The target is an ArsR/SmtB family transcription factor from Rhodospirillales.

Target sequence: MNLVAGEVSELMRALANPHRLMLLCQLVEGEKSVGELAEALDLRQPTVSQHLALMRRDDLVRSRREGQVIRYRLGRPEVGRMMGFLYQTFCGPGAAAGPQADEAASDSKSE

Starting nanobody, numbered sequentially along the chain: EVQLVESGGGLVQAGGSLRLSCVASGIIDSEGLMAWYRQPPGNERDWVATILLGLPLYADSVKGRFTVSRDNAKNTLYLQMNSLEPEDTATYYCWDNVLDIWGQGTLVTVSS

The predicted pose of the binder on its target:
Amino acid sequence: MNLVAGEVSELMRALANPHRLMLLCQLVEGEKSVGELAEALDLRQPTVSQHLALMRRDDLVRSRREGQVIRYRLGRPEVGRMMGFLYQTFCGPGAAAGPQADEAASDSKSE
Amino acid sequence: EVQLVESGGGLVQAGGSLRLSCVASGIIDSEGLMAWYRQPPGNERDWVATILLGLPLYADSVKGRFTVSRDNAKNTLYLQMNSLEPEDTATYYCWDNVLDIWGQGTLVTVSS
Repeated sequence: MNLVAGEVSELMRALANPHRLMLLCQLVEGEKSVGELAEALDLRQPTVSQHLALMRRDDLVRSRREGQVIRYRLGRPEVGRMMGFLYQTFCGPGAAAGPQADEAASDSKSE
Repeated sequence: EVQLVESGGGLVQAGGSLRLSCVASGIIDSEGLMAWYRQPPGNERDWVATILLGLPLYADSVKGRFTVSRDNAKNTLYLQMNSLEPEDTATYYCWDNVLDIWGQGTLVTVSS
């Protein structure tokens, strides 16, 4: 049925952005605020907010108000499952010898 | 109308252990993402652990001390907490991503 392929294609297109993928990866590790996400990814808060707004529209994330702060969590179940697979394939102990967190978070940035 | 009910909380001395349970009152997706969160007194709710298709993930503060697991036959999510510290004092909540529902919480108090 072509309708399913179209819907899957739109989901893949929404996920085809490095910042949105990194934000979703952070949310596999729990609910976070804009400030927490921005700090974790070394991004400006307006950039993070813009991506979160787009992702909320497509139900990739959901939010709740906690005092003066809005916290985000993973939305539709398909996103959680996809991020689980991506995390295990590219970031987990069994991942290929690609860029590792220690290299990406290296303190060799002495300049 | 599915509900999540946490239990197993209580008072424990530092260094002790507790096992929390989160029982679902109805059908939940056995392959969906579930998680534990905690809210320390007077503080915001923090993520503790996630389990998805058997993949456990932990917050840095609990890694090596806490173990999340799931028994689908009993419709139950577990959190085994070892080497408890006073900083682990919080109300613990479970969350199901598929249904987007939260439990009411179980209080854990760790005394020094």

All structures and binding effects here come from calculation rather than measurement.

## Design 1

The edit is D to S at position 100 in CDR3, where the aspartate forms salt bridges with target R62 and R73. Predicted binding is about unchanged, so the starting nanobody remains the parent sequence. S100 only rests against R73, and the pose shifts, giving binder Y37 new hydrogen bonds to the target's E29 and G30 backbone. That rearrangement may offset the lost charge pairing.

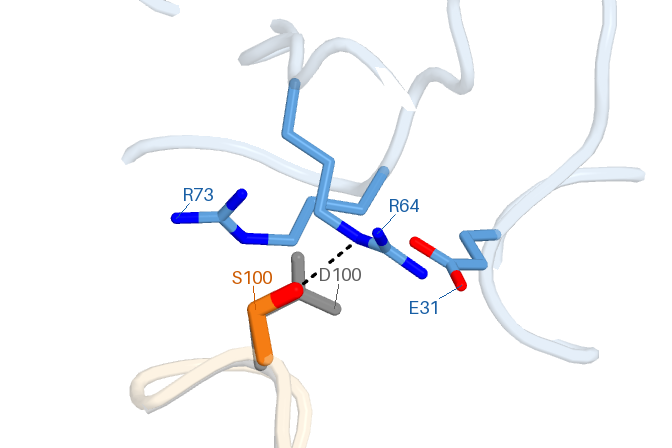
D to S at position 100 near target E31, R64 and R73, with the old side chain gray, the new one orange and target residues blue. In every panel, a dashed line is a polar contact in that particular model; the description keeps to bonds found in a majority of the models.

## Design 2

The same aspartate, paired with target R62 and R73, takes the edit D to T at position 100. This is a poorer predicted binder. No reliable pose emerges, so why threonine fares worse than serine is unclear.

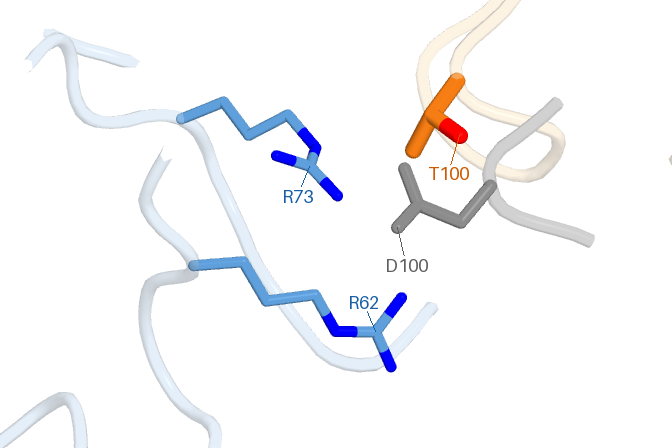
D to T at position 100, with target R62 and R73.

## Design 3

In CDR2, P to I at position 56 replaces a residue with no consistent target contact. The calculation favors it, and it becomes the parent sequence. I56 makes no lasting contact either, so the gain may come from freeing the loop of proline's backbone constraint.

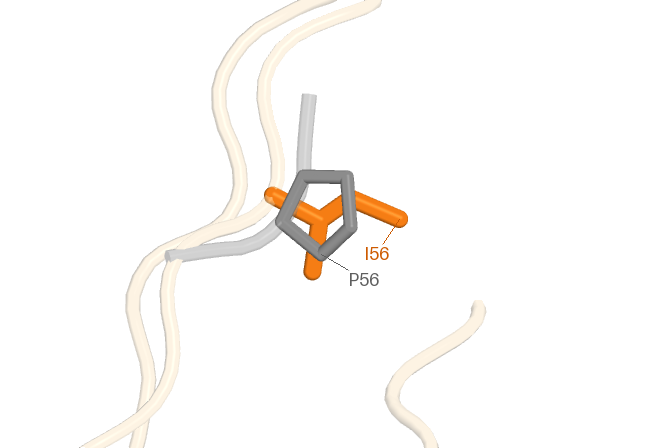
P to I at position 56, with no target residue near enough to draw.

## Design 4

L to V at position 52 shortens a CDR2 side chain lying against target G80 and R81. The edit is predicted to improve binding and joins I56 in the parent sequence. V52 touches target G84, while binder L33 gains contact with G80 and binder L55 with G84 and Q88. Glycines leave this helix face flat, and a smaller side chain probably lets its neighbors settle closer.

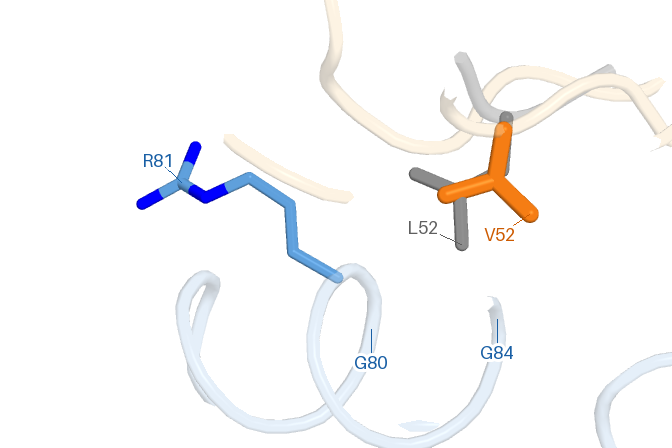
L to V at position 52, with target G80, R81 and G84.

## Design 5

L to F at position 57 enlarges the CDR2 residue resting on target Y87. The result is a much poorer predicted binder. F57 reaches target V28 as well as Y87, but binder L33 loses target G80 and binder Y37 loses G30. The ring may be too bulky for the surrounding surfaces to close.

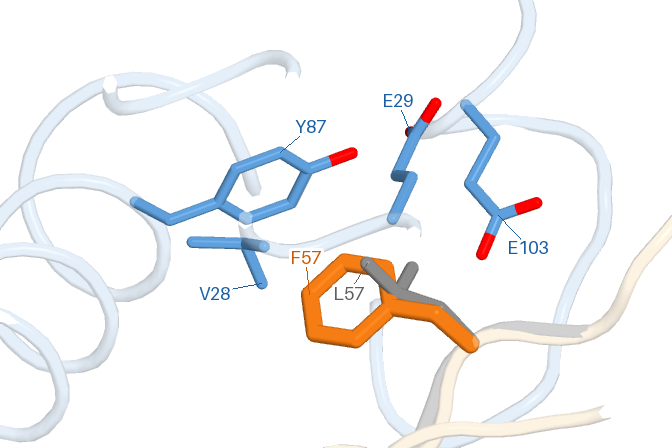
L to F at position 57, with target V28, E29 and Y87.

## Design 6

D to S at position 100 returns, now alongside V52 and I56, again replacing the partner of target R62 and R73. Here it is computed to be unfavorable. S100 hydrogen-bonds to R73, and binder L33 leaves target G80. The compensation suggested in design 1 seems unavailable in this parent sequence.

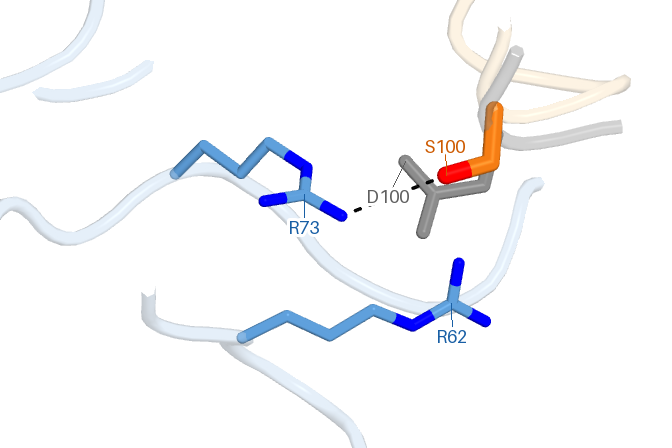
D to S at position 100, with target R62 and R73.

## Design 7

I to N at position 56 makes a polar residue of one with no regular target contact. The calculation is essentially indifferent, and I56 stays. N56 also finds no stable partner, though binder L55 loses target G84. Similar results for such different side chains suggest that removing proline is what matters.

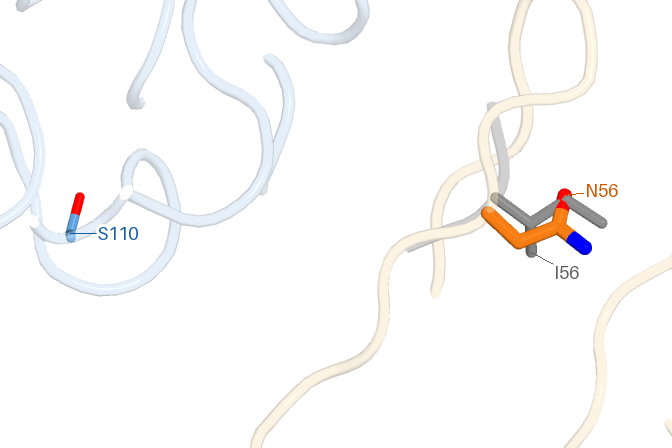
I to N at position 56, with target S110.

## Design 8

In CDR1, L to I at position 33 reshapes the side chain covering target G80. It is predicted to impair binding severely. I33 still meets G80, while contact with target G84 passes from binder L55 to L53. Branching nearer the backbone may disturb the fit against the helix, although the contacts hardly explain so large a loss.

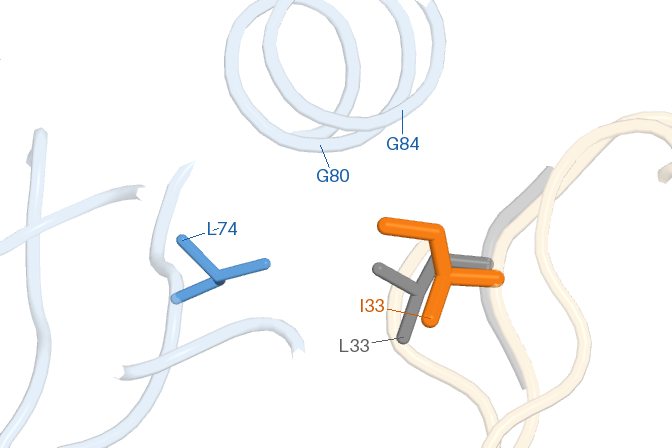
L to I at position 33, with target L74, G80 and G84.

## Design 9

V to R at position 98 puts a long, positive side chain where CDR3 leans on target P77. The computed effect is neutral, and the parent sequence keeps V98. R98 also lies against P77, probably with its aliphatic stem standing in for valine.

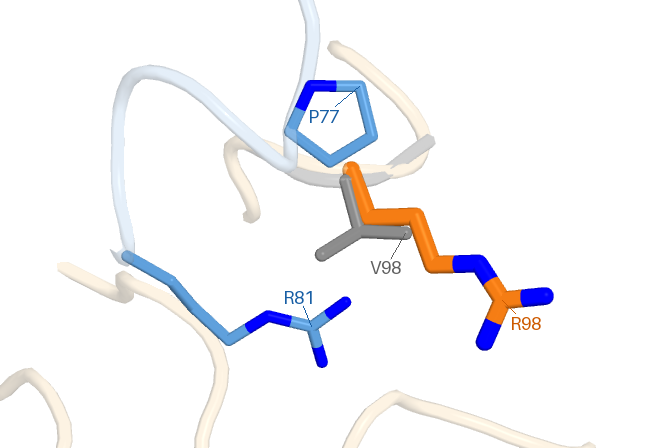
V to R at position 98, with target P77 and R81.

## Design 10

V to N at position 52 replaces the nonpolar contact with target G84. The calculation strongly disfavors it. N52 hydrogen-bonds to the backbone of target G80, and binder L33 loses its contact there. That bond probably cannot repay burying an amide where a compact hydrophobic group fits.

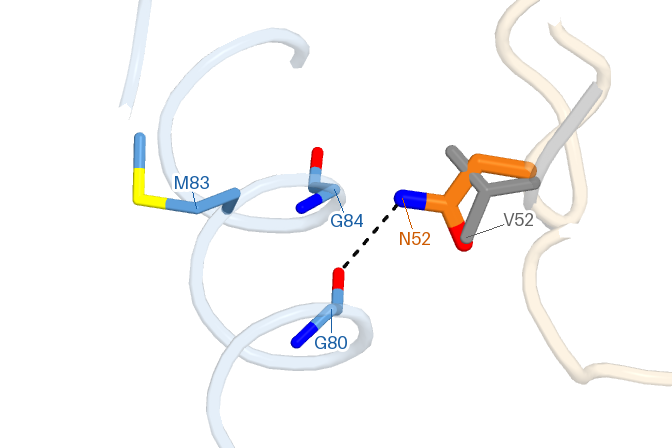
V to N at position 52, with target G80, M83 and G84.

## Design 11

D to R at position 100 reverses the charge paired with target R62 and R73. This design is a far poorer predicted binder. Its placement is uncertain, but repulsion among the arginines is a plausible cause.

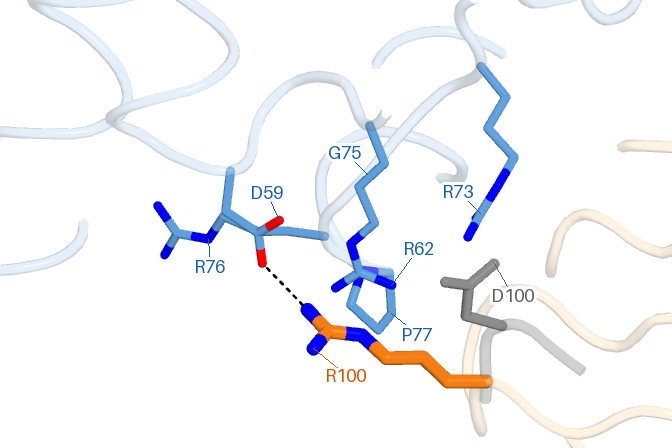
D to R at position 100, with nearby target residues including R62, R73 and R76.

## Design 12

N to T at position 97 alters the CDR3 residue that hydrogen-bonds to the backbone of target L74 and G75. The edit is computed to be highly unfavorable. The complex cannot be modelled with confidence, perhaps because threonine is too short to reproduce those bonds.

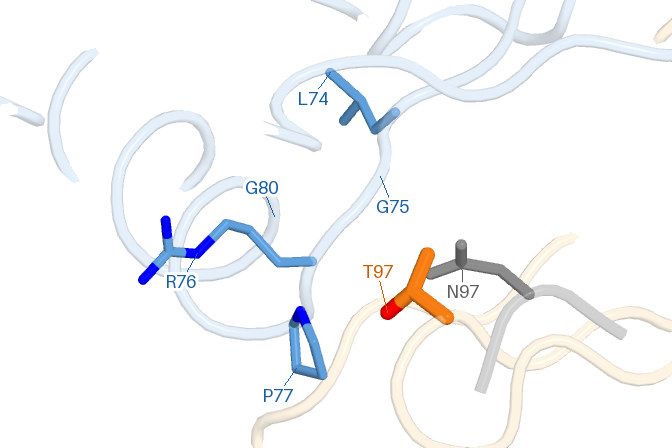
N to T at position 97, with target L74 through P77 and G80.

## Design 13

N to D at position 97 keeps the shape of the side chain bonded to target L74 and G75 but adds a charge. It is predicted to impair binding greatly, again without a dependable pose. Aspartate lacks the amide's hydrogen-bond donor, so the site appears to need both asparagine's reach and its chemistry.

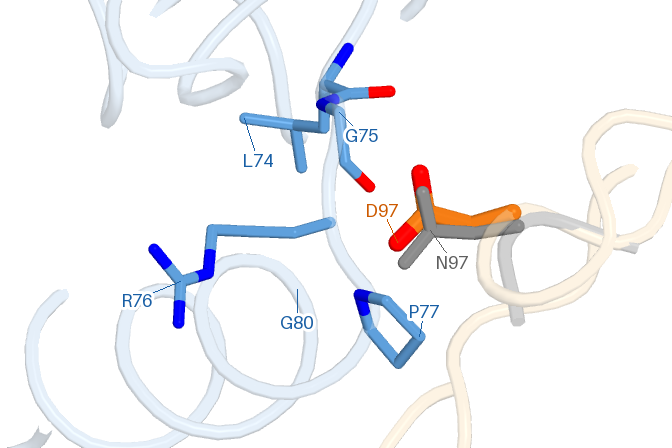
N to D at position 97, with target L74 through P77 and G80.

## Design 14

L to A at position 57 trims the side chain that meets target Y87. The calculation disfavors this edit. A57 still touches Y87 but presumably covers less of the ring. Taken with the phenylalanine result, this suggests a space sized for leucine.

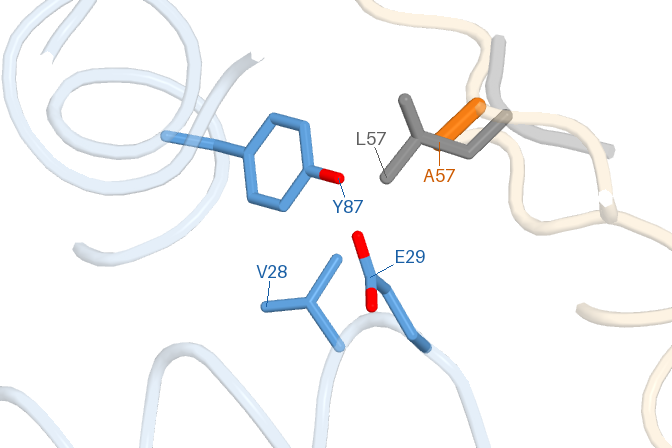
L to A at position 57, with target V28, E29 and Y87.

## Design 15

D to Q at position 100 offers target R62 and R73 a neutral amide in place of their salt-bridge partner. A poorer predicted binder results. Q100 hydrogen-bonds to these arginines and the target L74 backbone, but binder N97 loses its bond to L74, and binder L33 and L55 lose G80 and G84. The longer side chain may displace useful contacts while giving up charge attraction.

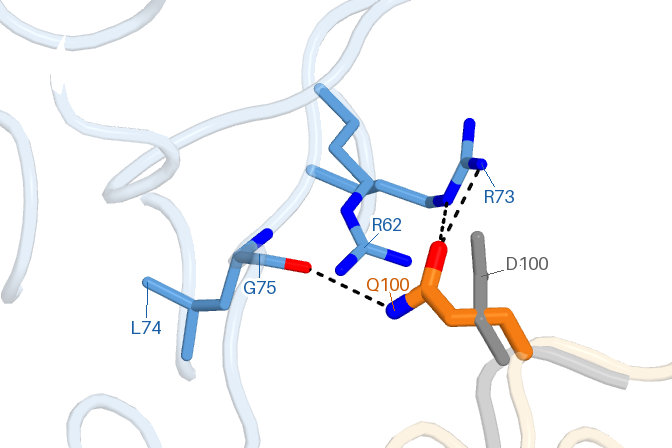
D to Q at position 100, with target R62, R73, L74 and G75.

## Design 16

L to K at position 55 changes a CDR2 residue spanning target G84, Y87 and Q88. The edit is predicted to impair binding. K55 keeps only Q88, so the cost is probably lost hydrophobic cover over the glycine and the aromatic ring.

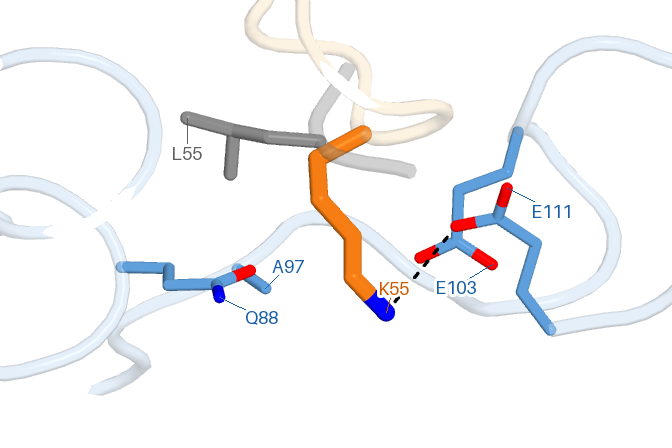
L to K at position 55, with target Q88, A97, E103 and E111.

## Design 17

D to L at position 100 sets a hydrocarbon in place of the carboxylate facing target R62 and R73. It is heavily disfavored by the calculation. L100 merely rests on R62, while binder N97 loses its bond to target L74 and binder L33 leaves G80. Leucine offers the arginines no polar partner, which likely explains much of the loss.

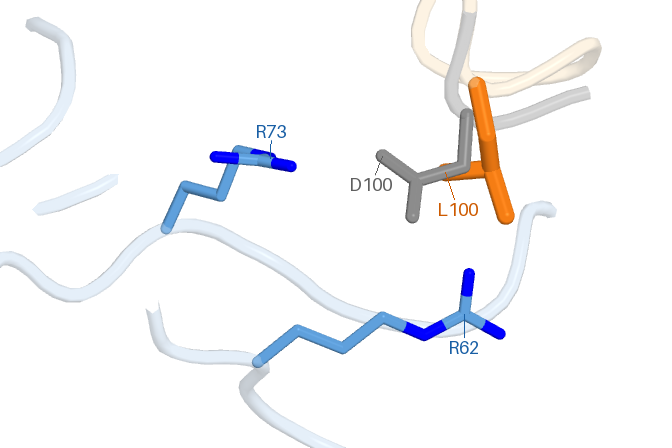
D to L at position 100, with target R62 and R73.

## Design 18

L to V at position 53 shortens a CDR2 residue in contact with target F85. This is a better predicted binder and becomes the parent sequence. V53 only grazes target G84, so the contacts do not explain the gain, though a smaller residue may ease the loop's fit.

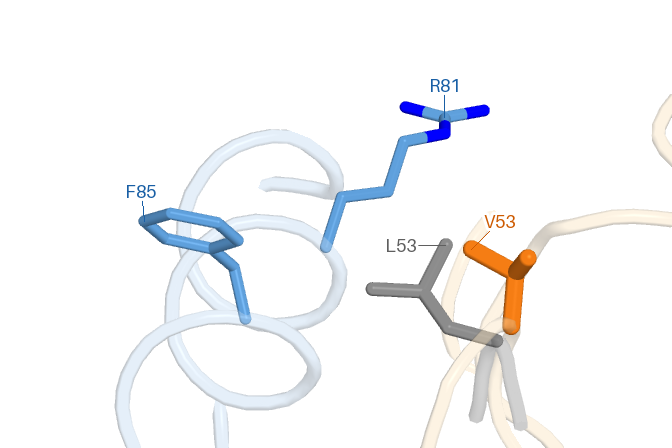
L to V at position 53, with target R81 and F85.

## Design 19

V to D at position 98 places a negative charge on the side chain touching target P77. The edit is computed to be unfavorable and is not kept. D98 stays on P77, but the pose moves: binder L33 trades target G80 for V28, and binder Y37 no longer lies against target G30 and E31. Unlike valine or arginine, aspartate offers little nonpolar surface, which may be why it suits the proline poorly.

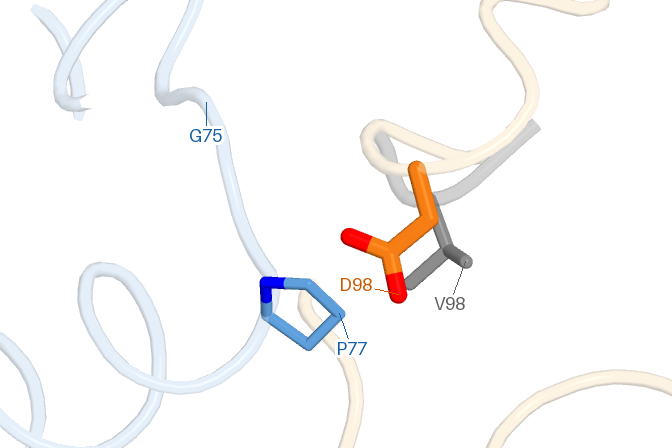
V to D at position 98, with target G75 and P77.

## What the target wants

The best design overall is design 18, which carries L to V at position 52, L to V at position 53 and P to I at position 56. It is a far better predicted binder than the starting nanobody, with a confidently modelled interface.

Final sequence: EVQLVESGGGLVQAGGSLRLSCVASGIIDSEGLMAWYRQPPGNERDWVATIVVGLILYADSVKGRFTVSRDNAKNTLYLQMNSLEPEDTATYYCWDNVLDIWGQGTLVTVSS

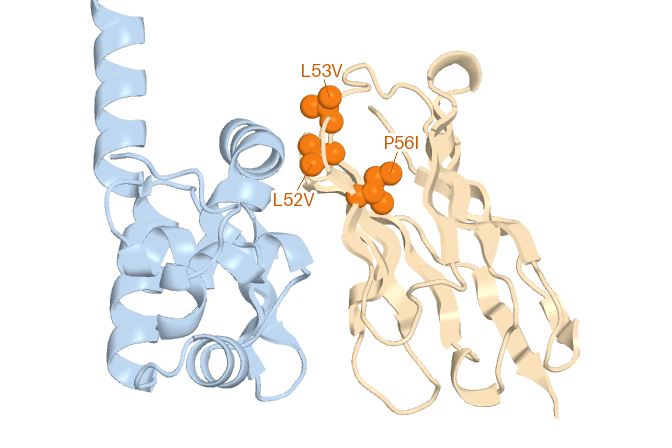
The final complex, with the target pale blue, the binder pale orange and side chains that differ from the start as orange spheres.

In CDR3, the predictions favor exact polar partners: N97 for the target's L74 and G75 backbone, and D100 for its R62 and R73. Only serine matches D100, and only in the starting sequence with a shifted pose. Binder position 98 accepts valine or arginine against target P77.

Along the target helix from G80 to Y87, the predictions favor close hydrophobic packing, with leucine at binder positions 33, 55 and 57. They prefer valine at 52 and 53, and isoleucine or asparagine over proline at 56. These CDR2 positions make no steady target contact in the final model and probably help by shaping the fit.

Other contacts remain untested by edits. Binder D29 and E44 form salt bridges with target R81 and R71, binder Y37, W47, T50 and W102 engage target V28 through E31, and binder W95 lies on target R73.

The calculations argue against replacing N97, a positive or hydrophobic residue at 100, aspartate at 98, asparagine at 52, lysine at 55, isoleucine at 33, and a much larger or smaller side chain at 57.